Client: What surface of the target does the binder cover?

Consultant: A patch of helices and loops, rich in arginine and lysine, on a Tyr recombinase domain-containing protein from Halobacteria. The structures and outcomes here are all predictions from scoring modelled interfaces, not measurements.

Client: The target sequence is: MRLKDYDNDDGKRVWLSDDELTRLIEQAETPHQRLAFLLAGRVGLRRSEIIKVCPQDLVDGPTGDHIRVWESYAKRDKYREPPVPKEVVTIAETLAYQQDDDEPLLDVAGSTVYRWVRRAADALEEETGDRGWQYLDVHDLRRTWGTYLLEQGVIPSVVMSFGGWEDWDTFRKHYLGEFSPEAIRRERGKVDFLEGGDEEAEVVHPGTLTPTVSQHSVN

The starting binder is: MKFDLSDLPEDMRDDVRLASTIANLLAPSVGKESAEEFVKEFVEHLRSIDSDEEFDKFSEKFNELEDEVMDEIDDEESRIDGFERLKEFLEEN

Structure prediction before any mutation:
Amino acid sequence: MRLKDYDNDDGKRVWLSDDELTRLIEQAETPHQRLAFLLAGRVGLRRSEIIKVCPQDLVDGPTGDHIRVWESYAKRDKYREPPVPKEVVTIAETLAYQQDDDEPLLDVAGSTVYRWVRRAADALEEETGDRGWQYLDVHDLRRTWGTYLLEQGVIPSVVMSFGGWEDWDTFRKHYLGEFSPEAIRRERGKVDFLEGGDEEAEVVHPGTLTPTVSQHSVN
Amino acid sequence: MKFDLSDLPEDMRDDVRLASTIANLLAPSVGKESAEEFVKEFVEHLRSIDSDEEFDKFSEKFNELEDEVMDEIDDEESRIDGFERLKEFLEEN
């Protein structure tokens, strides 16, 4: 888990590791809770969008399984089609068995999703002894998702399209930190004529395993 | 700021927790006093709501706005803008 202050004592930005996110999802007590955690942490939906997803929004298209996120689900968002893991489709089909295709899969308030995440995080704090869990909020799951896509080498403009981020400068500040030595080394490895030539790049900090994401604001 | 919320239903208390969380995150840019006043006014507004239907409408709109502001918080300008939107929402509803 990585933490960054919001410039106050009462809040921190949280980034989960993939293992920590998996543990959070496993704390779900119901298929509804599990779907909510997956929609936040594996699809990158906002809390207000999670509670509006209908069975008809899950589509198998030319690019594979995705969710249609309509502009009417969140006032300032553009329409987008983020990809979804197979588990999301499976849970959604199970929950939709007795529902109309135009009714929300999760018939709960957004504050209910907040409470579910807080309960799961409190259980993990007690189990692991890591006080960082007390700072987790639903939006941190979406932040973890966007950061993970960037760490996997997804093109930043594609991550923005999937997440519904319109403003490049805002996205860059949140998700593209200062170029760490590891990020530079990874990008160099993509270019043929730069391969195998840089064994002496030890002037930069080695061993930065996952800090190349927006943990540090560039500006 | 601590509030006695024992008179409020659980769902209203959940919304107060959301309001407190976002106010604390915005406080560095808008001032601790302004943030505390917002939460106080939010609690007073909830206590004035007479029906479940009125609360459900208020809560739905608040949850949407809070989620949007949380997603947009980055720098001092976005924090100030987010807080102004929250205050305007509370005055209009």
């Amino acid at each position: 888990m990585r933490l960054k202050d919001y410039d106050n004592d009462d809040g921190k930005r949280v980034w989960l590791s993939d293992d920590e996110l998996t543990r959070l999802i496993e704390q779900a007590e119901t298929p509804h809770q599990r779907l909510a955690f997956l929609l936040a942490g594996r699809v990158g939906l906002r809390r207000s969008e999670i509670i509006k997803v209908c069975p008809q929004d899950l589509v198998d298209g030319p690019t594979g399984d995705h969710i249609r996120v309509w502009e009417s689900y969140a006032k300032r968002d553009k329409y987008r089609e983020p990809p979804v893991p197979k588990e999301v489709v499976t849970i959604a089909e199970t929950l939709a068995y007795q529902q109309d295709d135009d009714e929300p899969l999760l018939d709960v308030a957004g504050s209910t999703v907040y409470r579910w995440v807080r309960r799961a995080a409190d259980a993990l704090e007690e189990e692991t002894g890591d006080r960082g869990w007390q700072y987790l909020d639903v939006h941190d799951l979406r932040r973890t998702w966007g950061t993970y896509l960037l760490e996997q080498g997804v093109i930043p403009s594609v991550v923005m399209s999937f997440g519904g981020w319109e403003d490049w400068d805002t996205f860059r500040k949140h998700y593209l930190g200062e170029f760490s030595p590891e990020a530079i080394r990874r990008e160099r490895g993509k270019v043929d004529f730069l391969e195998g030539g840089d064994e002496e790049a030890e002037v930069v900090h080695p061993g930065t395993l996952t800090p190349t994401v927006s943990q540090h604001s560039v500006n | 700021m601590k509030f006695d919320l024992s008179d409020l239903p659980e769902d209203m208390r959940d919304d107060v927790r959301l309001a407190s969380t976002i106010a604390n995150l915005l406080a560095p840019s808008v001032g601790k006093e302004s943030a505390e006043e917002f939460v106080k006014e939010f609690v007073e507004h909830l206590r004035s709501i007479d029906s479940d239907e009125e609360f459900d409408k208020f809560s739905e709109k608040f949850n949407e706005l809070e989620d949007e502001v949380m997603d947009e918080i980055d720098d001092e300008e976005s924090r100030i803008d987010g807080f102004e939107r929250l205050k305007e929402f509370l005055e209009e509803n």

How do they meet?

Consultant: The binder's first helix lies against target Ser111, Tyr114, Arg115 and a loop near the N-terminus. Its third helix and the following loop face target Arg46, Arg47, Lys52, Arg142 and His174. Each round's mutations are made in the binder and compared with the baseline, the best design so far.

Client: Round one is Asn63Asp. Asn63 hydrogen-bonds to target Arg47 and the Ser111 backbone, and rests against Gly110. What happens?

Consultant: The modelled interface deteriorates sharply, leaving no reliable pose. Aspartate lacks asparagine's hydrogen-bond donor, which may matter in this particular setting. The starting design remains the baseline.

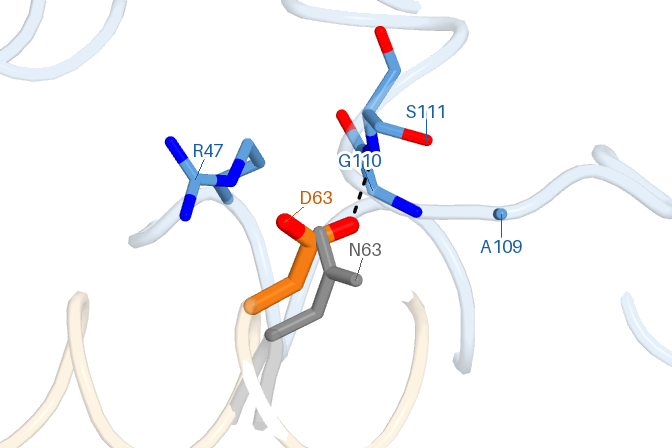
Asn63Asp near target Arg47, Gly110 and Ser111, with the old side chain gray, the new one orange and target residues blue. Only one of the repeated predictions is pictured each time, with dashes for its possible hydrogen bonds; only those that persist from model to model count as bonds in the text.

Client: Next come Arg79Leu and Arg85Glu. Arg79 sits near target Arg13, and Arg85 touches target Arg76.

Consultant: The pair scores about level with the baseline and is not kept. Leu79 makes no lasting contact, while Glu85 forms a salt bridge with target Lys75. Easing the repulsion may be offset elsewhere, since binder Asp75 now approaches target Asp167.

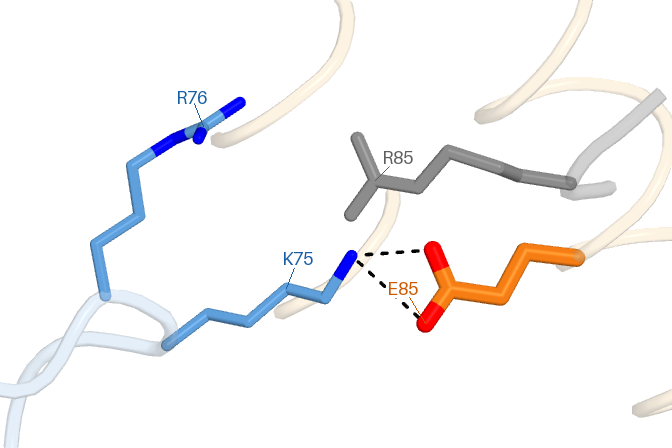
Arg85Glu with target Lys75 and Arg76.

Client: What about Asp67Gln? Asp67 nestles against target Arg46, Arg47 and Ser48, hydrogen-bonding to the backbone of the latter two and to the serine side chain.

Consultant: It scores far below the baseline, and its placement becomes uncertain. A short carboxylate suits the exposed backbone NH groups at the start of a helix, and the longer, neutral glutamine probably cannot take its place.

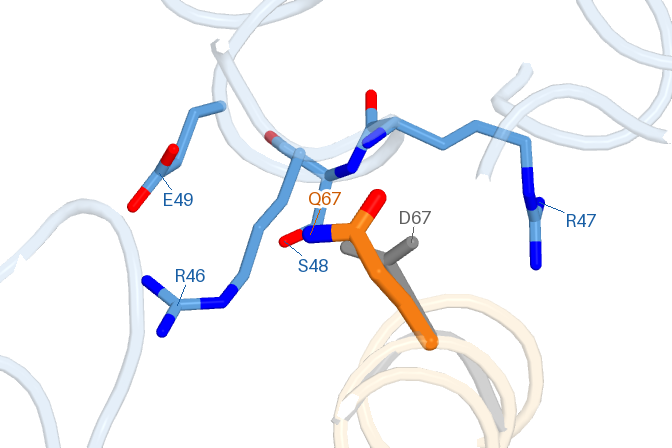
Asp67Gln overlaid on the baseline pose, by target Arg46, Arg47 and Ser48.

Client: And Asp74Val, where the loop residue Asp74 lies against target Lys173 and His174?

Consultant: The modelled interface improves, and Val74 enters the baseline. It touches the same two residues. The aspartate had no salt bridge there, so a nonpolar group probably fits better against the lysine's carbon chain and the histidine ring.

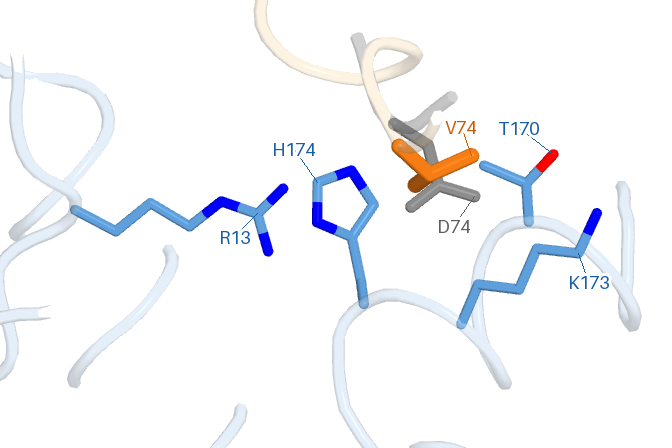
Asp74Val beside target Thr170, Lys173 and His174.

Client: Round five combines Leu18Ile and Glu72Lys. Leu18 contacts target Arg47, Ser111 and Tyr114, while Glu72 only grazes target Arg76, Thr170 and His174.

Consultant: This scores above the baseline, so both carry forward. Ile18 keeps Ser111 and Tyr114, Lys72 sits near the like-charged Arg76, and binder Glu66 gains a hydrogen bond to target His139 as a few other contacts go. These shifts offer no clear explanation, and neither mutation can be credited alone.

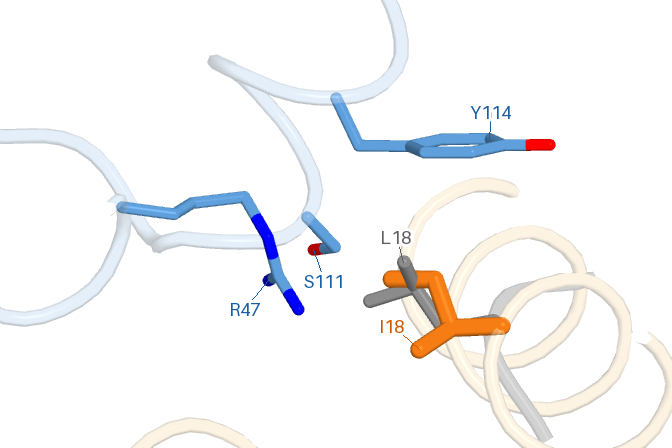
Leu18Ile with target Arg47, Ser111 and Tyr114.

Client: How does Thr21Asn fare? Thr21 has no consistent contact with the target.

Consultant: The modelled interface is essentially unchanged, so threonine stays. Asn21 just brushes target Tyr114, apparently too lightly to matter.

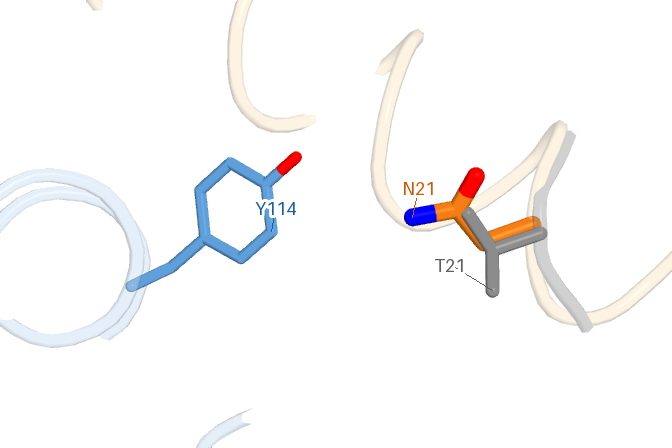
Thr21Asn near target Tyr114.

Client: Then Glu66Pro. Glu66 pairs with target Arg47, hydrogen-bonds to His139 and lies near Asp137.

Consultant: The modelled interface deteriorates severely, with no dependable pose. Proline removes the carboxylate and also tends to break helices, so it may disturb the binder's whole third helix.

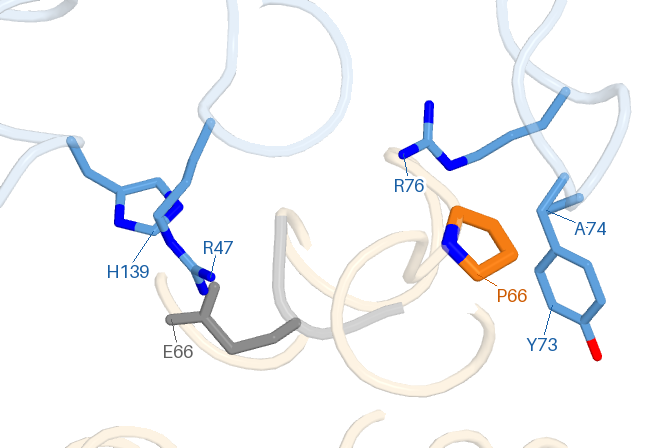
Glu66Pro overlaid on the baseline pose, near target Arg47 and His139.

Client: What of Pro28Ala with Asp71Arg? Pro28 rests on target Asp7 and Asn8, and Asp71 forms salt bridges with target Arg46 and Arg142.

Consultant: Together they score far below the baseline, and the binder has no clear position. Placing arginine between two arginines is the likelier cause, though losing the proline may contribute.

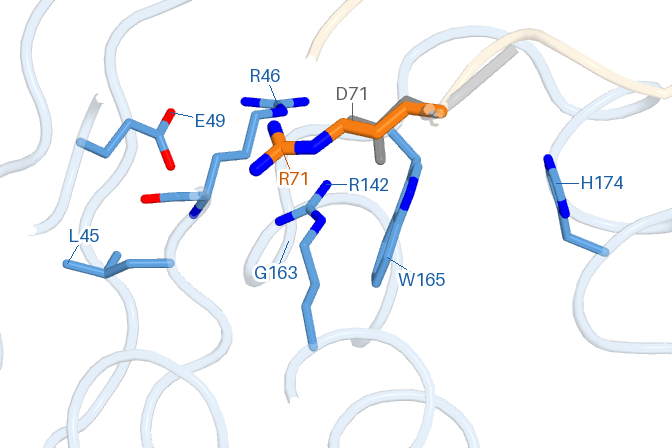
Asp71Arg overlaid on the baseline pose, among target Arg46, Arg142 and His174.

Client: Round nine brings Glu64Arg and Arg85Ser. Glu64 pairs with target Lys52, and Arg85 is near target Arg76.

Consultant: The modelled interface deteriorates greatly, and no trustworthy pose emerges. Arg85 was replaced without net harm in round two, so suspicion falls on the charge reversal facing Lys52, although this round does not isolate it.

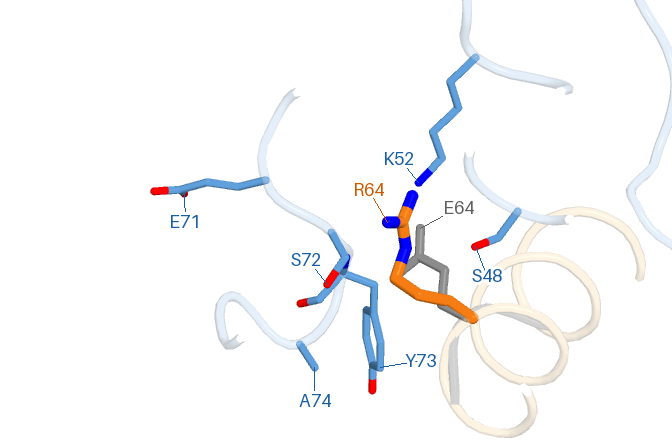
Glu64Arg overlaid on the baseline pose, near target Lys52, Tyr73 and Ala74.

Client: And Ile18Val? Ile18 sits against target Ser111 and Tyr114.

Consultant: Valine scores below the baseline, so isoleucine stays. Val18 touches both residues and target Arg47 too, but binder Asp11 loses its salt bridge to target Arg115. The smaller side chain may fill the space less well and let the helix shift.

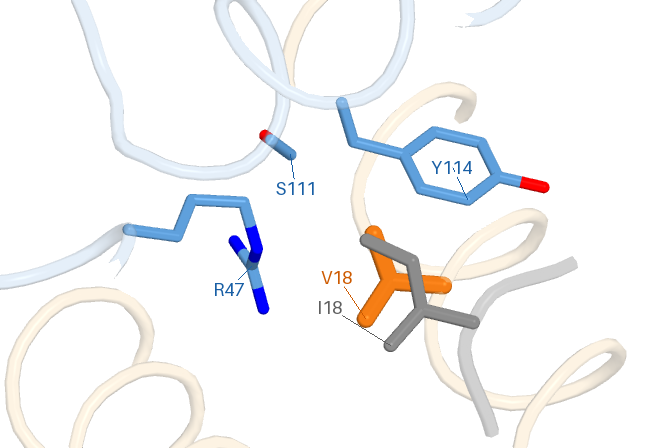
Ile18Val with target Arg47, Ser111 and Tyr114.

Client: Next are Glu60Gln and Lys72Ile. Glu60 has a salt bridge to target Lys52, and Lys72 lies near target Arg76.

Consultant: The modelled interface deteriorates, and neither is kept. Gln60 makes no regular contact, and Ile72 only skims target Thr170. Hydrogen bonds from binder Glu66 to target His139 and from binder Ile73 to target His174 also disappear. The lost salt bridge is a plausible cause, but either mutation could be responsible.

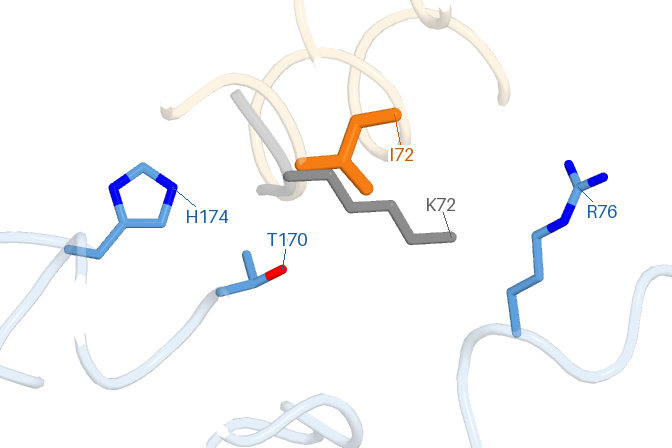
Lys72Ile near target Arg76, Thr170 and His174.

Client: Round twelve pairs Leu5Ile with Asn63Asp. Leu5 makes no stable target contact, and Asn63 now touches and hydrogen-bonds to target Arg47.

Consultant: The pair scores above the baseline and is adopted. Ile5 also lacks a stable contact, while Asp63 forms a salt bridge with Arg47 and touches target Ser48. Unlike in round one, Asn63 no longer contacts target Gly110 or Ser111, so adding a charge may now cost less. Ile5 could also help indirectly, and the two effects cannot be separated.

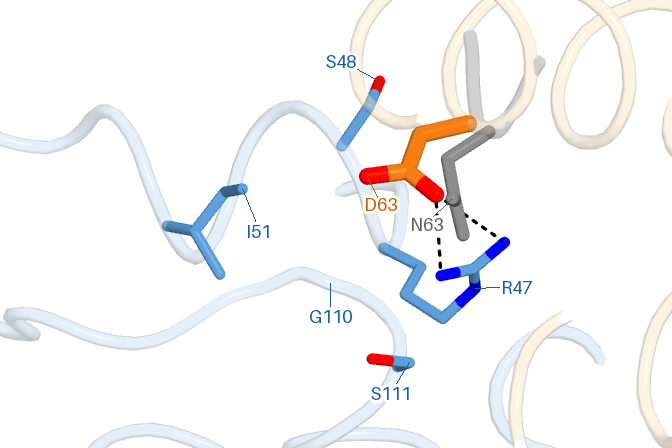
Asn63Asp with target Arg47, Ser48 and Ser111.

Client: What about Met70Phe and Asp71Tyr? Met70 leans on target His139. Asp71 bridges target Arg46 and Arg142, and its backbone bonds to His174.

Consultant: This scores far below the baseline, with no convincing pose. Two rings may crowd the site, and tyrosine gives up both salt bridges. Both rounds that replace Asp71 go badly, though each includes a second mutation.

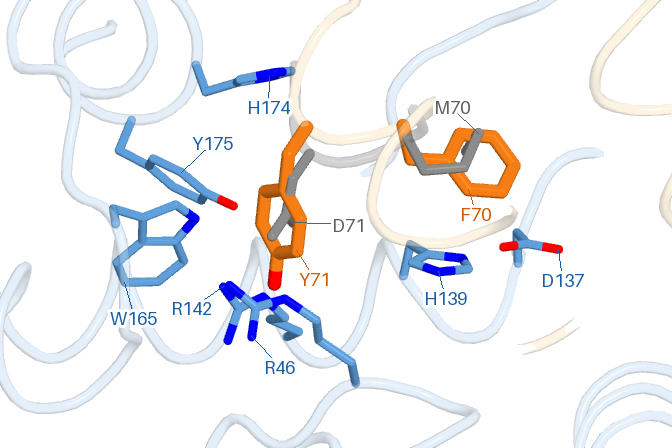
Asp71Tyr and Met70Phe overlaid on the baseline pose, near target Arg46, His139 and Arg142.

Client: And Asp75Glu, where Asp75 pairs with target Lys173?

Consultant: The modelled interface deteriorates drastically, and the pose becomes unreliable. The charge is the same, so the contacts do not readily explain it. The extra length might bring it nearer target Asp167 and Asp169, or the binder's loop may depend on aspartate for its shape.

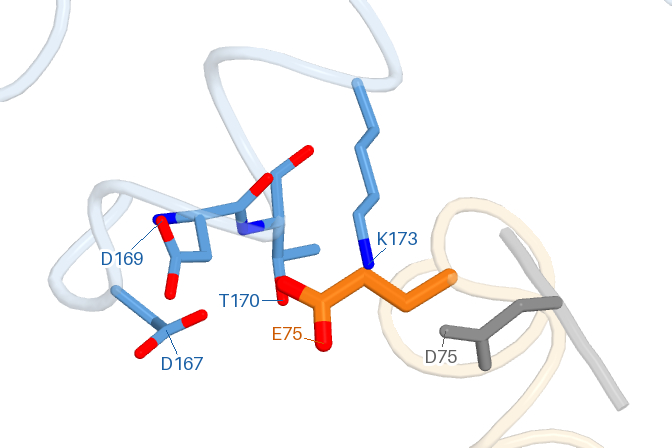
Asp75Glu overlaid on the baseline pose, near target Asp167, Asp169 and Lys173.

Client: How about Arg17His? Arg17 lies against target Tyr114.

Consultant: It scores about the same as the baseline, which keeps arginine. His17 also lies against Tyr114, suggesting that either flat group can serve.

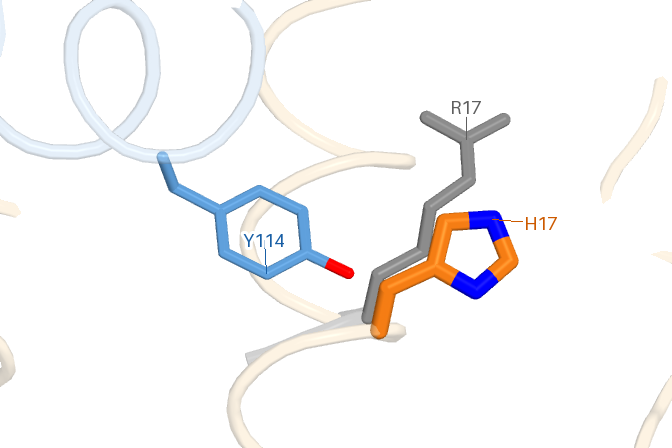
Arg17His beside target Tyr114.

Client: Round sixteen is Met70Asn. Met70's contact is with target His139.

Consultant: The modelled interface improves, and Asn70 joins the baseline. It keeps His139 and adds hydrogen bonds to target Arg13 and Arg143, while its backbone also bonds to Arg13. A small polar amide probably suits these arginines better than methionine does. The binder's first helix gains contacts too, including Leu25 with target Lys12.

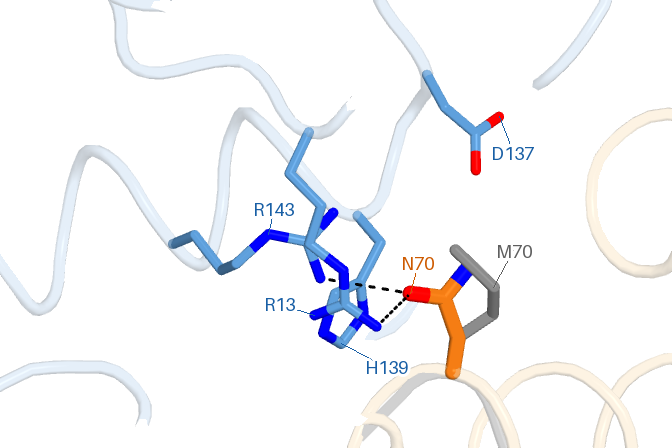
Asn70 in place of Met70, among target Arg13, His139 and Arg143.

Client: And Asp11Gln? Asp11 forms a salt bridge with target Arg115.

Consultant: The modelled interface holds about steady, so Asp11 stays. Gln11 loses the bridge and only lightly touches target Ala109, Ser111 and Thr112. Binder Glu10 and Asp14 also pair with Arg115 in the baseline, which may make one acid dispensable.

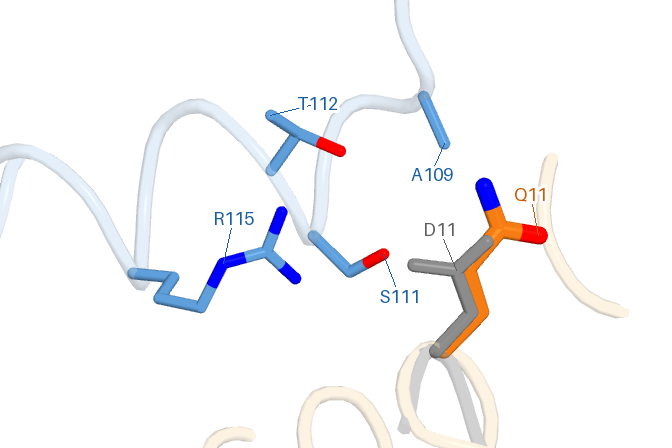
Asp11Gln near target Ser111, Thr112 and Arg115.

Client: Which design comes out best overall?

Consultant: The one from round sixteen, carrying Leu5Ile, Leu18Ile, Asn63Asp, Met70Asn, Glu72Lys and Asp74Val. It scores far above the start, and its interface is predicted with confidence.

Its sequence is: MKFDISDLPEDMRDDVRIASTIANLLAPSVGKESAEEFVKEFVEHLRSIDSDEEFDKFSEKFDELEDEVNDKIVDEESRIDGFERLKEFLEEN

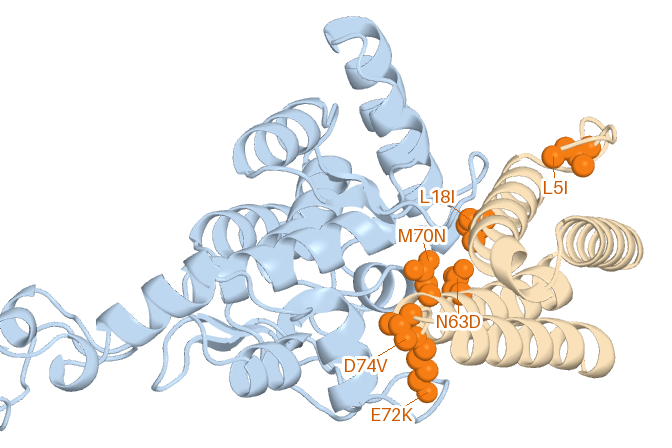
The final complex, with the target pale blue, the binder pale orange and side chains that differ from the start as orange spheres.

Client: So what does this target want from a binder?

Consultant: The predictions favor an acidic helix face matched to its basic surface. Binder Asp67 caps the target backbone at Arg47 and Ser48, and Glu66 pairs with target Arg47. Binder Asp71 appears to anchor target Arg46 and Arg142, with Glu60 and Glu64 serving Lys52. Binder Asp63 adds another bridge to Arg47, but is favored only in the later design, alongside Ile5.

Acids are not preferred everywhere. The predictions favor a small polar asparagine at binder position 70, a nonpolar valine at 74 against target Lys173 and His174, and isoleucine over valine at 18 against target Tyr114. Binder positions 11, 17, 21, 79 and 85 look more forgiving.

They argue against proline at binder position 66 and longer replacements for Asp67 or Asp75, even glutamate at 75. Less certainly, since these mutations come in pairs, they disfavor positive charge at 64 or 71 and bulky rings at 70 and 71.